# A helical minibinder against the Escherichia fergusonii DNA gyrase inhibitor

The surface covered on the DNA gyrase inhibitor from Escherichia fergusonii ran from an exposed helix, across aromatic side chains on neighboring strands, to a rim of loops. An 87-residue minibinder laid its first helix along the target helix and its third across the aromatic patch. All structures and binding outcomes here were computed rather than measured, and may be mistaken.

Target sequence: MDYEIKQEKKRTIAGFHLVGPWEKTVKQGFDQLMMWVENHNIEPLEWVAVYYDNPDEVPAEKLRCDTVVTVPENFCLPENSEGVNVTEIAGGQYAVTVARVQGHDFGTPWYQFINSLLEDSQYQMAHKPCFEVYLNNGAVDGYWDIEMYVPVLPK

Starting binder sequence: SNLTRAEREARIINEFRERRKALVREYVEEGSADDEMIQSFEDLLADVMEAYAEALADPGASPDYIRKLSNLVKQINITLLFIDKFN

Here is the predicted structure of the unmutated complex.
């Protein structure tokens, strides 16, 4: 799988932090996020899932994720935003690639990406969260594009 | 009624937002989307896209109106993505 090493600016993010099996909590989090965005007429820049753990190493009940939107740096949290956190995704170096998904298989592209990155001679994975950005046009084009981000450091 | 252009534009945006909010609430409450609900999101998307195309062709349409229509298109598409991902 081809990828680029990019220098990313920090992202200001707003949304929900969840703990538990990702097959349940990611949906729960985006459901809550959609309601909050609708109730407050939020204008998101990006829709993002942030993954704080390695599921091979952490029990499902303890897995952490965020379901968030990217917002301007000067974003002010509206009144009645119970449970919404404003925080950041750190800037720095990331391996970045786009996967085109048809149907439900968002896991295979991540597996292929990580395996390709493990073979990289110049970069190793950093101990920071991975994240994915959901690109639009799928309803029109019949596929979904996701942009996958893995934090890296030079070997 | 004799609304100004700005008042008509604001009403159109509000009506689309209320339709989207009602559909999102129904989806979240049900936990999934059946074919009728998916069709309702697609019908709303088509209506917003038509209004967006009309606004782009209208030299009198405000930039704020055009931006808000574009954001509605994006948000409905993201909802359809999540339905497809999690359904």
């Amino acid at each position: 799988m081809d990828y680029e090493i990019k220098q990313e600016k920090k992202r200001t993010i707003a949304g929900f932090h969840l703990v538990g099996p990702w097959e349940k909590t990611v949906k729960q989090g985006f459901d809550q996020l959609m309601m909050w965005v609708e109730n407050h007429n939020i204008e998101p820049l990006e829709w993002v899932a942030v993954y704080y753990d390695n599921p091979d190493e952490v029990p499902a009940e303890k897995l952490r994720c965020d379901t968030v939107v990217t917002v301007p740096e000067n974003f002010c949290l509206p009144e009645n935003s119970e449970g919404v956190n404003v925080t950041e995704i750190a800037g720095g170096q990331y391996a970045v690639t786009v996967a085109r998904v048809q149907g439900h298989d968002f896991g295979t592209p991540w597996y292929q990406f990580i395996n390709s990155l493990l073979e990289d001679s110049q970069y190793q994975m950093a101990h920071k969260p991975c994240f994915e950005v959901y690109l639009n046009n799928g309803a029109v084009d019949g596929y979904w594009d996701i942009e996958m981000y893995v934090p890296v450091l030079p070997k | 009624s004799n609304l100004t252009r700005a008042e008509r534009e604001a009403r159109i945006i509000n009506e689309f937002r209320e339709r989207r909010k009602a559909l999102v609430r129904e989806y979240v409450e049900e936990g999934s989307a059946d074919d009728e609900m998916i069709q309702s999101f697609e019908d709303l998307l088509a209506d917003v896209m038509e209004a967006y195309a009309e606004a782009l062709a209208d030299p009198g349409a405000s930039p704020d109106y055009i931006r808000k229509l574009s954001n509605l298109v994006k948000q409905i598409n993201i909802t359809l993505l999540f339905i497809d991902k999690f359904n």

Each variant was compared with the working design, the best one up to that point.

## The aromatic patch and the target helix

The first mutation was L to A at position 81, where the binder's third helix rested a leucine against target Y134 and W144. This variant's predicted binding was far weaker than that of the working design. Alanine still touched target W144 and made a backbone hydrogen bond to it, but fell short of Y134. The leucine probably filled the space between the two rings.

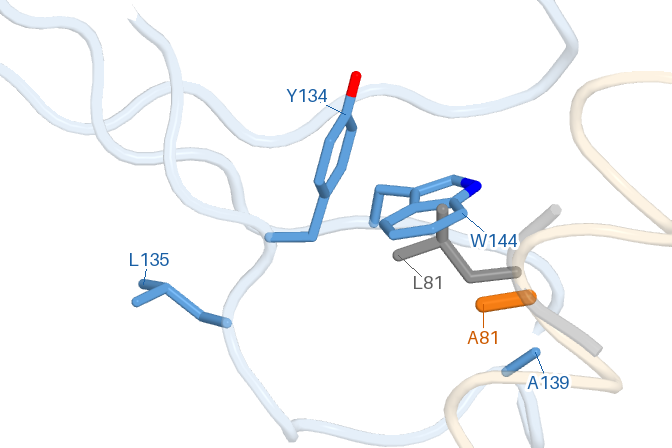
L to A at binder position 81, with the old side chain gray, the new one orange, and target residues including Y134 and W144 blue. Dashes in these pictures mark polar contacts in a single prediction; only those that persist from model to model count as bonds in the text.

Next door, F to L at position 82 replaced a ring lying against target F30, M34, W47 and Y134. For predicted binding, the mutation was harmful. Leucine reached the same partners, so the contacts alone did not explain the loss, though a flat ring may fit this aromatic pocket more closely.

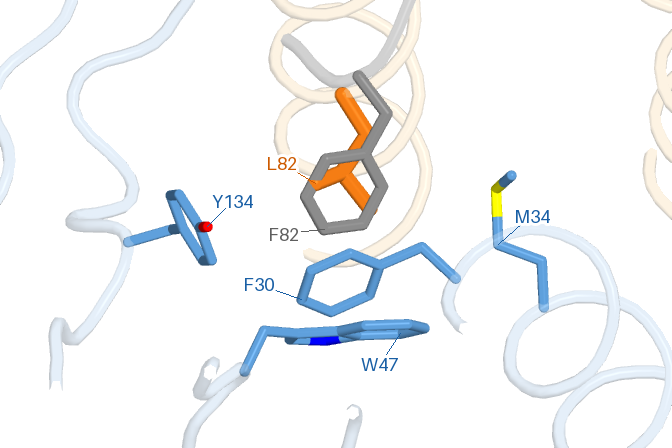
F to L at binder position 82, with target F30, M34, W47 and Y134.

On the binder's first helix, R to K at position 17 changed a residue that leaned on target N41. With lysine introduced, the binder was predicted to be neither tighter nor weaker, and arginine stayed. Lysine found no lasting partner, suggesting that this peripheral contact contributed little.

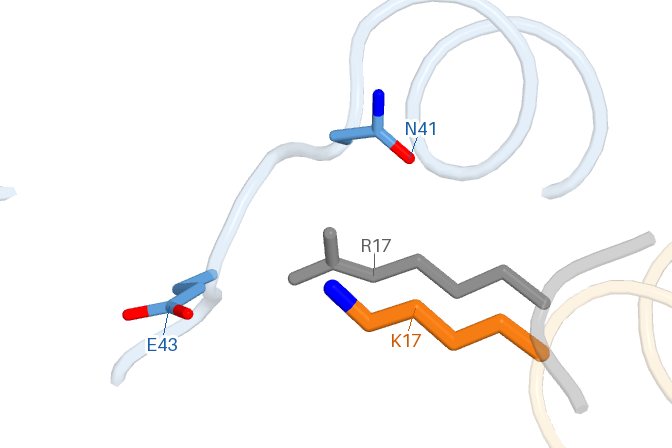
R to K at binder position 17, with target N41 and E43.

Further along that helix, V to W at position 24 replaced a small side chain seated against target M34 and E38. The variant's affinity was estimated to be lower than the working design's. Tryptophan met target D31 and M34, while binder R25, Y27 and V28 lost contacts with the target helix. Its bulk likely disturbed the close fit between the helices.

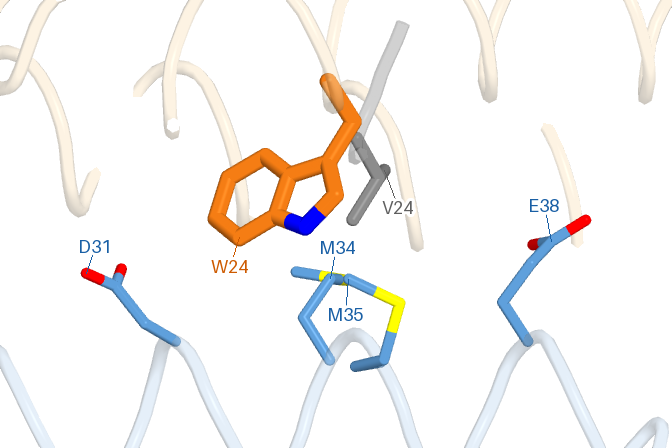
V to W at binder position 24, with target D31, M34, M35 and E38.

Back on the third helix, L to W at position 80 enlarged a residue that only grazed target A139 and W144. Binding of this variant was computed to be much weaker. It could not be placed reliably on the target, leaving no new contacts to interpret. There may have been too little room for an indole.

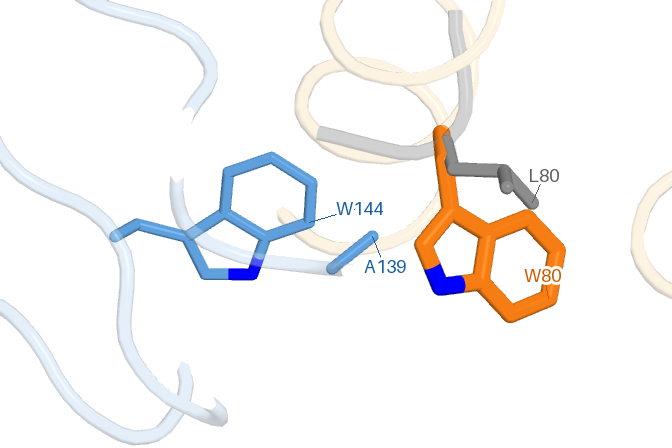
L to W at binder position 80, with target A139 and W144.

Near the binder's C terminus, F to Y at position 86 added a hydroxyl to a ring nestled against target V26, K27 and F30. The mutation hurt predicted binding. Of those partners, tyrosine kept only K27, so the polar group probably drew the ring out of a largely hydrophobic niche.

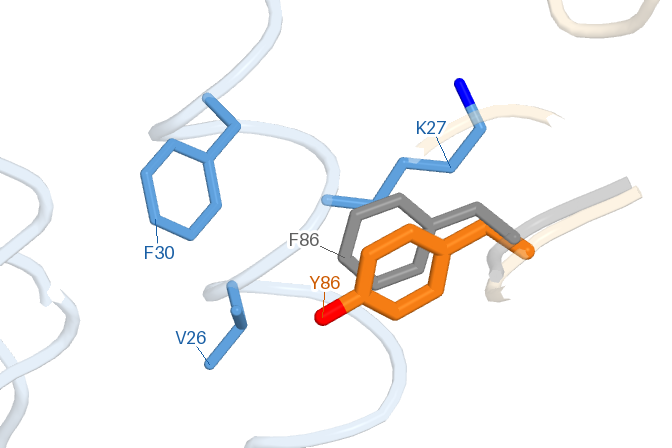
F to Y at binder position 86, with target V26, K27 and F30.

F to M at position 82 put a flexible chain where the binder's ring had met target F30, M34, W47 and Y134. Once methionine was introduced, the design became a far weaker binder in the prediction. The new residue touched target F30 and Y134 but neither M34 nor W47, and binder F86 lost contact with target F30. Hydrophobicity apparently could not substitute for the ring's breadth and rigidity.

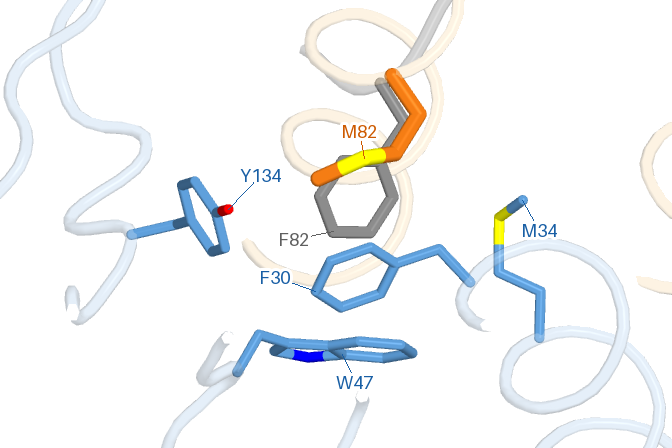
F to M at binder position 82, with target F30, M34, W47 and Y134.

L to F at position 81 exchanged the binder leucine beside target Y134 and W144 for an aromatic residue. Estimated affinity was far below that of the working design. Phenylalanine kept both partners and added target F106 and I146, so the contacts offered no evident cause. Accommodating the larger ring may have cost more than the extra packing returned.

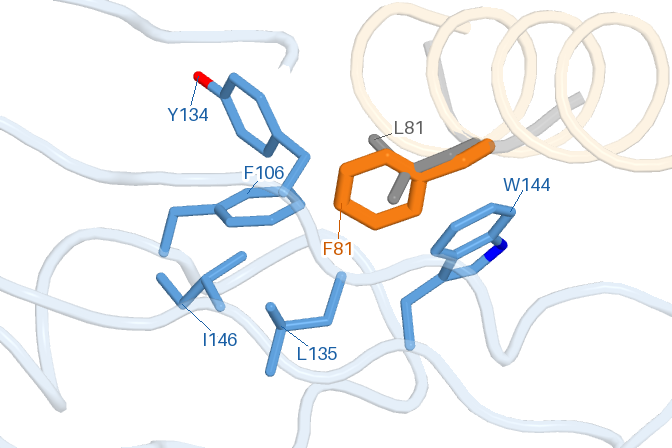
L to F at binder position 81, with target F106, Y134, W144 and I146.

F to Y at position 82 added a hydroxyl to the binder ring surrounded by target F30, M34, W47 and Y134. Modelled binding for this variant was far weaker, and no dependable bound arrangement emerged. Plausibly the pocket offered the hydroxyl neither space nor a hydrogen-bonding partner.

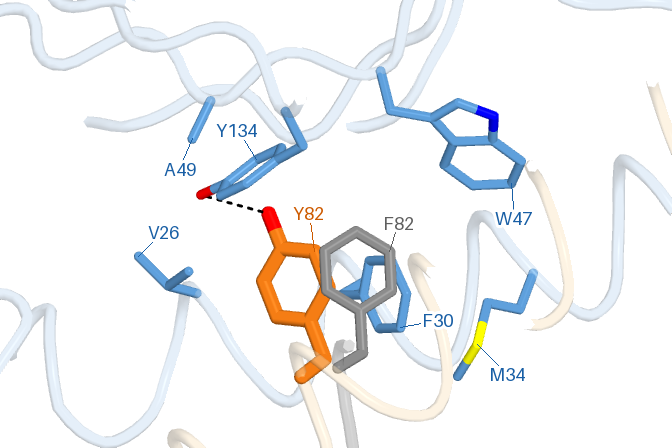
F to Y at binder position 82, with target residues including F30, M34, W47 and Y134.

L to I at position 81 kept the size of the binder side chain against target Y134 and W144 but moved its branch point. This was detrimental to predicted binding. Isoleucine retained target W144 and lost Y134. With smaller, larger and differently branched replacements all faring worse, the site seemed to select for leucine's shape.

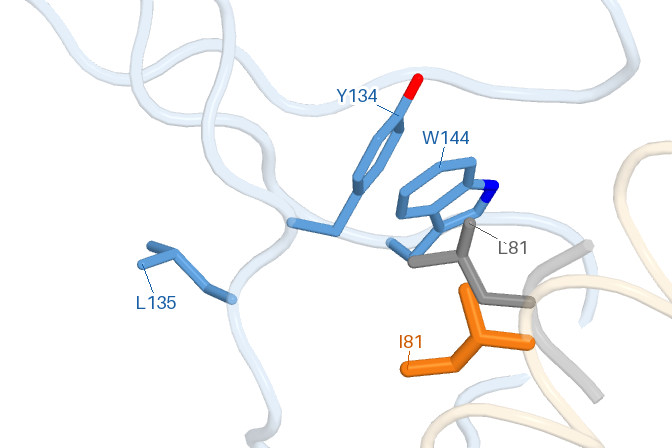
L to I at binder position 81, with target Y134, L135 and W144.

F to D at position 86 substituted a short acid for the binder ring on target V26, K27 and F30. With aspartate in place, the binder was expected to be much weaker, and its position on the target was uncertain. Any attraction to target K27 presumably failed to repay the lost hydrophobic packing. None of the mutations so far was carried forward.

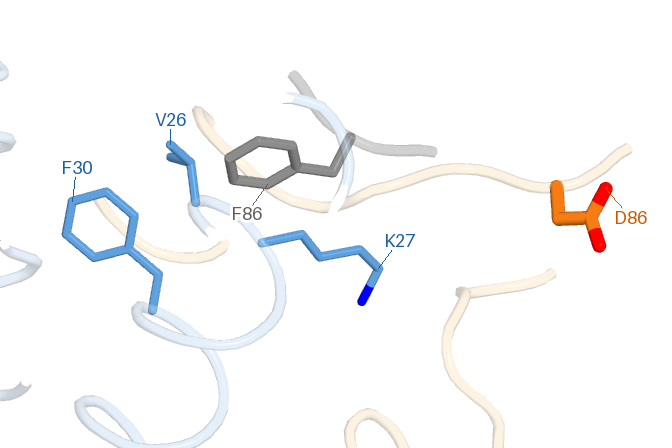
F to D at binder position 86, laid onto the earlier design's pose, with target V26, K27 and F30.

## The loop rim

K to E at position 74 reversed the charge of a third-helix residue that had no persistent contact with the target. The variant's affinity was estimated to be higher, and it became the working design. Glutamate lay against target N136 and hydrogen-bonded to it. Binder N77 gained a hydrogen bond to that asparagine's backbone and a contact with target G138, and binder I78 also reached target N136, although binder D84 lost its backbone hydrogen bond to target H104. The benefit likely came from seating this whole stretch of helix against the loop.

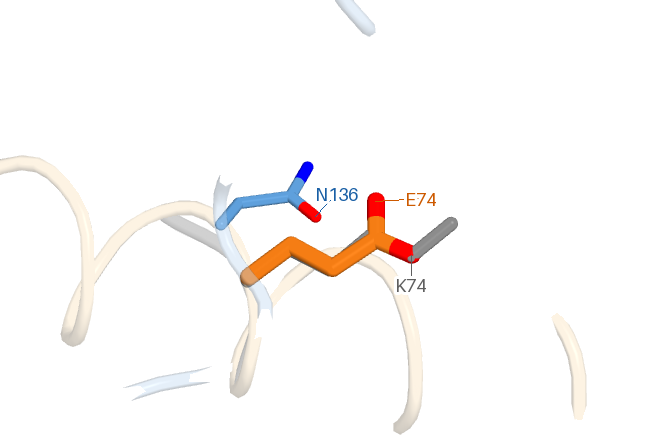
K to E at binder position 74, with target N136.

With binder E74 retained, I to L at position 78 altered a side chain spanning target W47, Y134 and N136. This variant's predicted binding was weaker than the new working design's. Leucine held only W47, and binder E74 and N77 both lost their hydrogen bonds to target N136. Isoleucine's branching near the backbone probably helped link the aromatic patch to the loop, and it was kept.

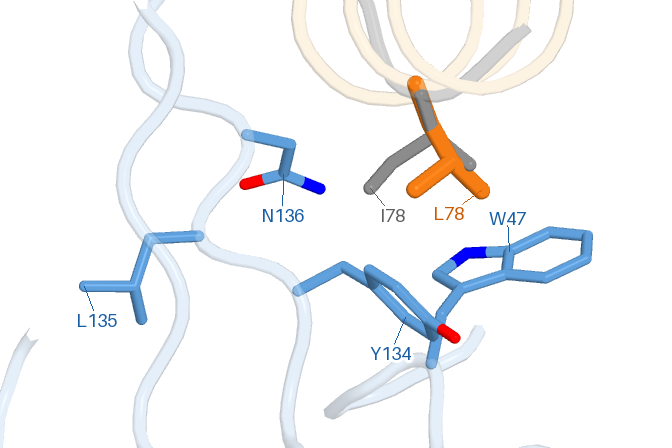
I to L at binder position 78, with target W47, Y134 and N136.

D to H at position 84 replaced a binder aspartate that touched target W144 and hydrogen-bonded to both W144 and the backbone of target G103. The mutation was harmful to computed binding and was dropped. Histidine kept the G103 bond, made a backbone hydrogen bond to target H104, and contacted target H104, F106 and W144. However, the hydrogen bond to W144 disappeared, as did the one between binder E74 and target N136. A compact acceptor for the tryptophan's NH may have suited this rim better than broader packing did.

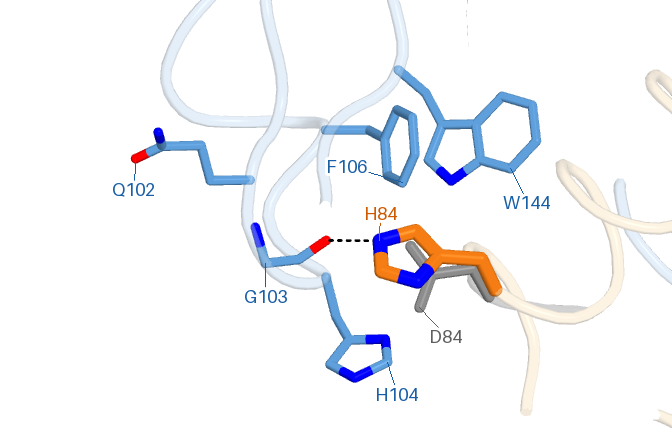
D to H at binder position 84, with target G103, H104, F106 and W144.

## The acidic end of the target helix

Q to R at position 75 put a positive charge on a third-helix residue that hydrogen-bonded to the backbone of target I42. Once arginine was introduced, the modelled binder was about as tight as before, so glutamine stayed. Arginine preserved that bond and formed a salt bridge with target E38, but binder R17 lost a salt bridge to target E43 and binder V24 lost touch with target M34. The gains and losses may have cancelled.

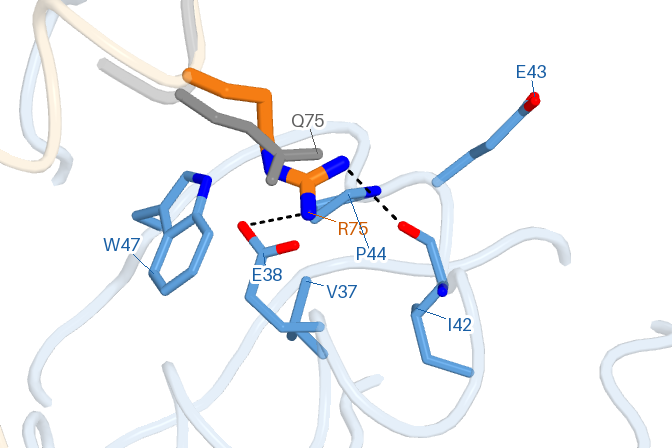
Q to R at binder position 75, with target residues including E38, I42 and E43.

One helical turn along, T to Y at position 79 enlarged a binder residue that merely brushed target M34. Estimated affinity was higher than that of the working design, and the mutation was carried forward. Tyrosine lay against target M34, E38 and W47 and hydrogen-bonded to E38. Binder Q75 also gained a hydrogen bond to target E38 and a contact with target W47, while binder E74 lost its hydrogen bond to target N136. The ring likely filled unused hydrophobic space while leaving its hydroxyl within reach of a polar partner.

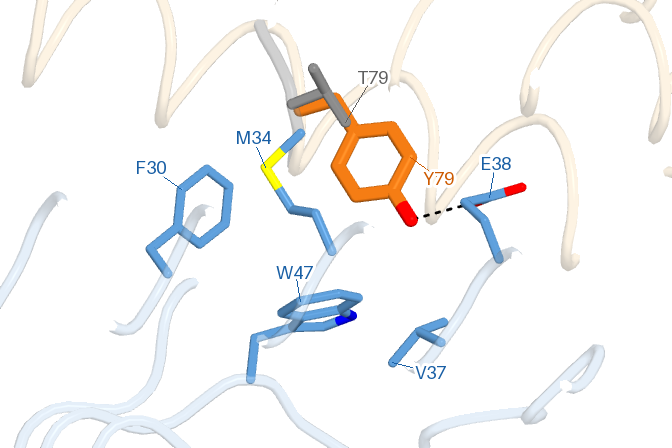
T to Y at binder position 79, with target residues including M34, E38 and W47.

N to T at position 71 changed a third-helix residue in only marginal contact with target E43. Predicted binding for this variant was on par with the working design's, and asparagine was retained. Threonine made no sustained target contact, consistent with an edge position that bore little load.

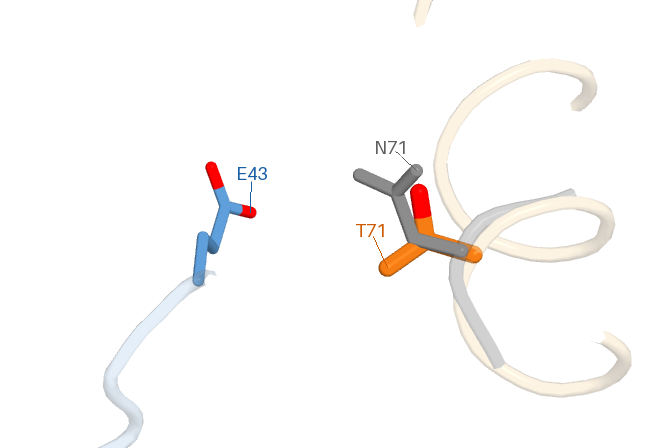
N to T at binder position 71, with target E43.

## The interface as a whole

The best design combined K to E at position 74 with T to Y at position 79. It was predicted to bind far better than the starting design, with a confidently modelled interface.

Final binder sequence: SNLTRAEREARIINEFRERRKALVREYVEEGSADDEMIQSFEDLLADVMEAYAEALADPGASPDYIRKLSNLVEQINIYLLFIDKFN

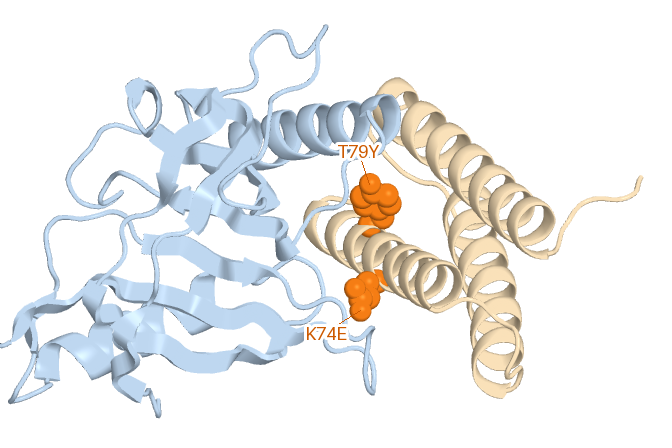
The final complex, with the target pale blue, the binder pale orange, and the mutated binder side chains E74 and Y79 as orange spheres.

The predictions favored a binder whose third helix carried the interface with closely fitted hydrophobic side chains: isoleucine at 78, leucine at 81, and phenylalanine at 82 and 86. Around that core, they favored glutamate at 74 beside target N136, aspartate at 84 to hydrogen-bond with target W144, and tyrosine at 79 to cover target M34 and W47 while bonding to target E38. On the first helix, a compact residue at 24 suited the close approach to the target helix, while binder positions 17, 71 and 75 each tolerated the one polar replacement tried.

The changes to avoid, by these predictions, were reshaping binder positions 78, 81 or 82, adding polarity at 82 or 86, placing histidine at 84, and putting tryptophan at 24 or 80. Added bulk helped only at 79, where the target appeared to offer both room and matching chemistry.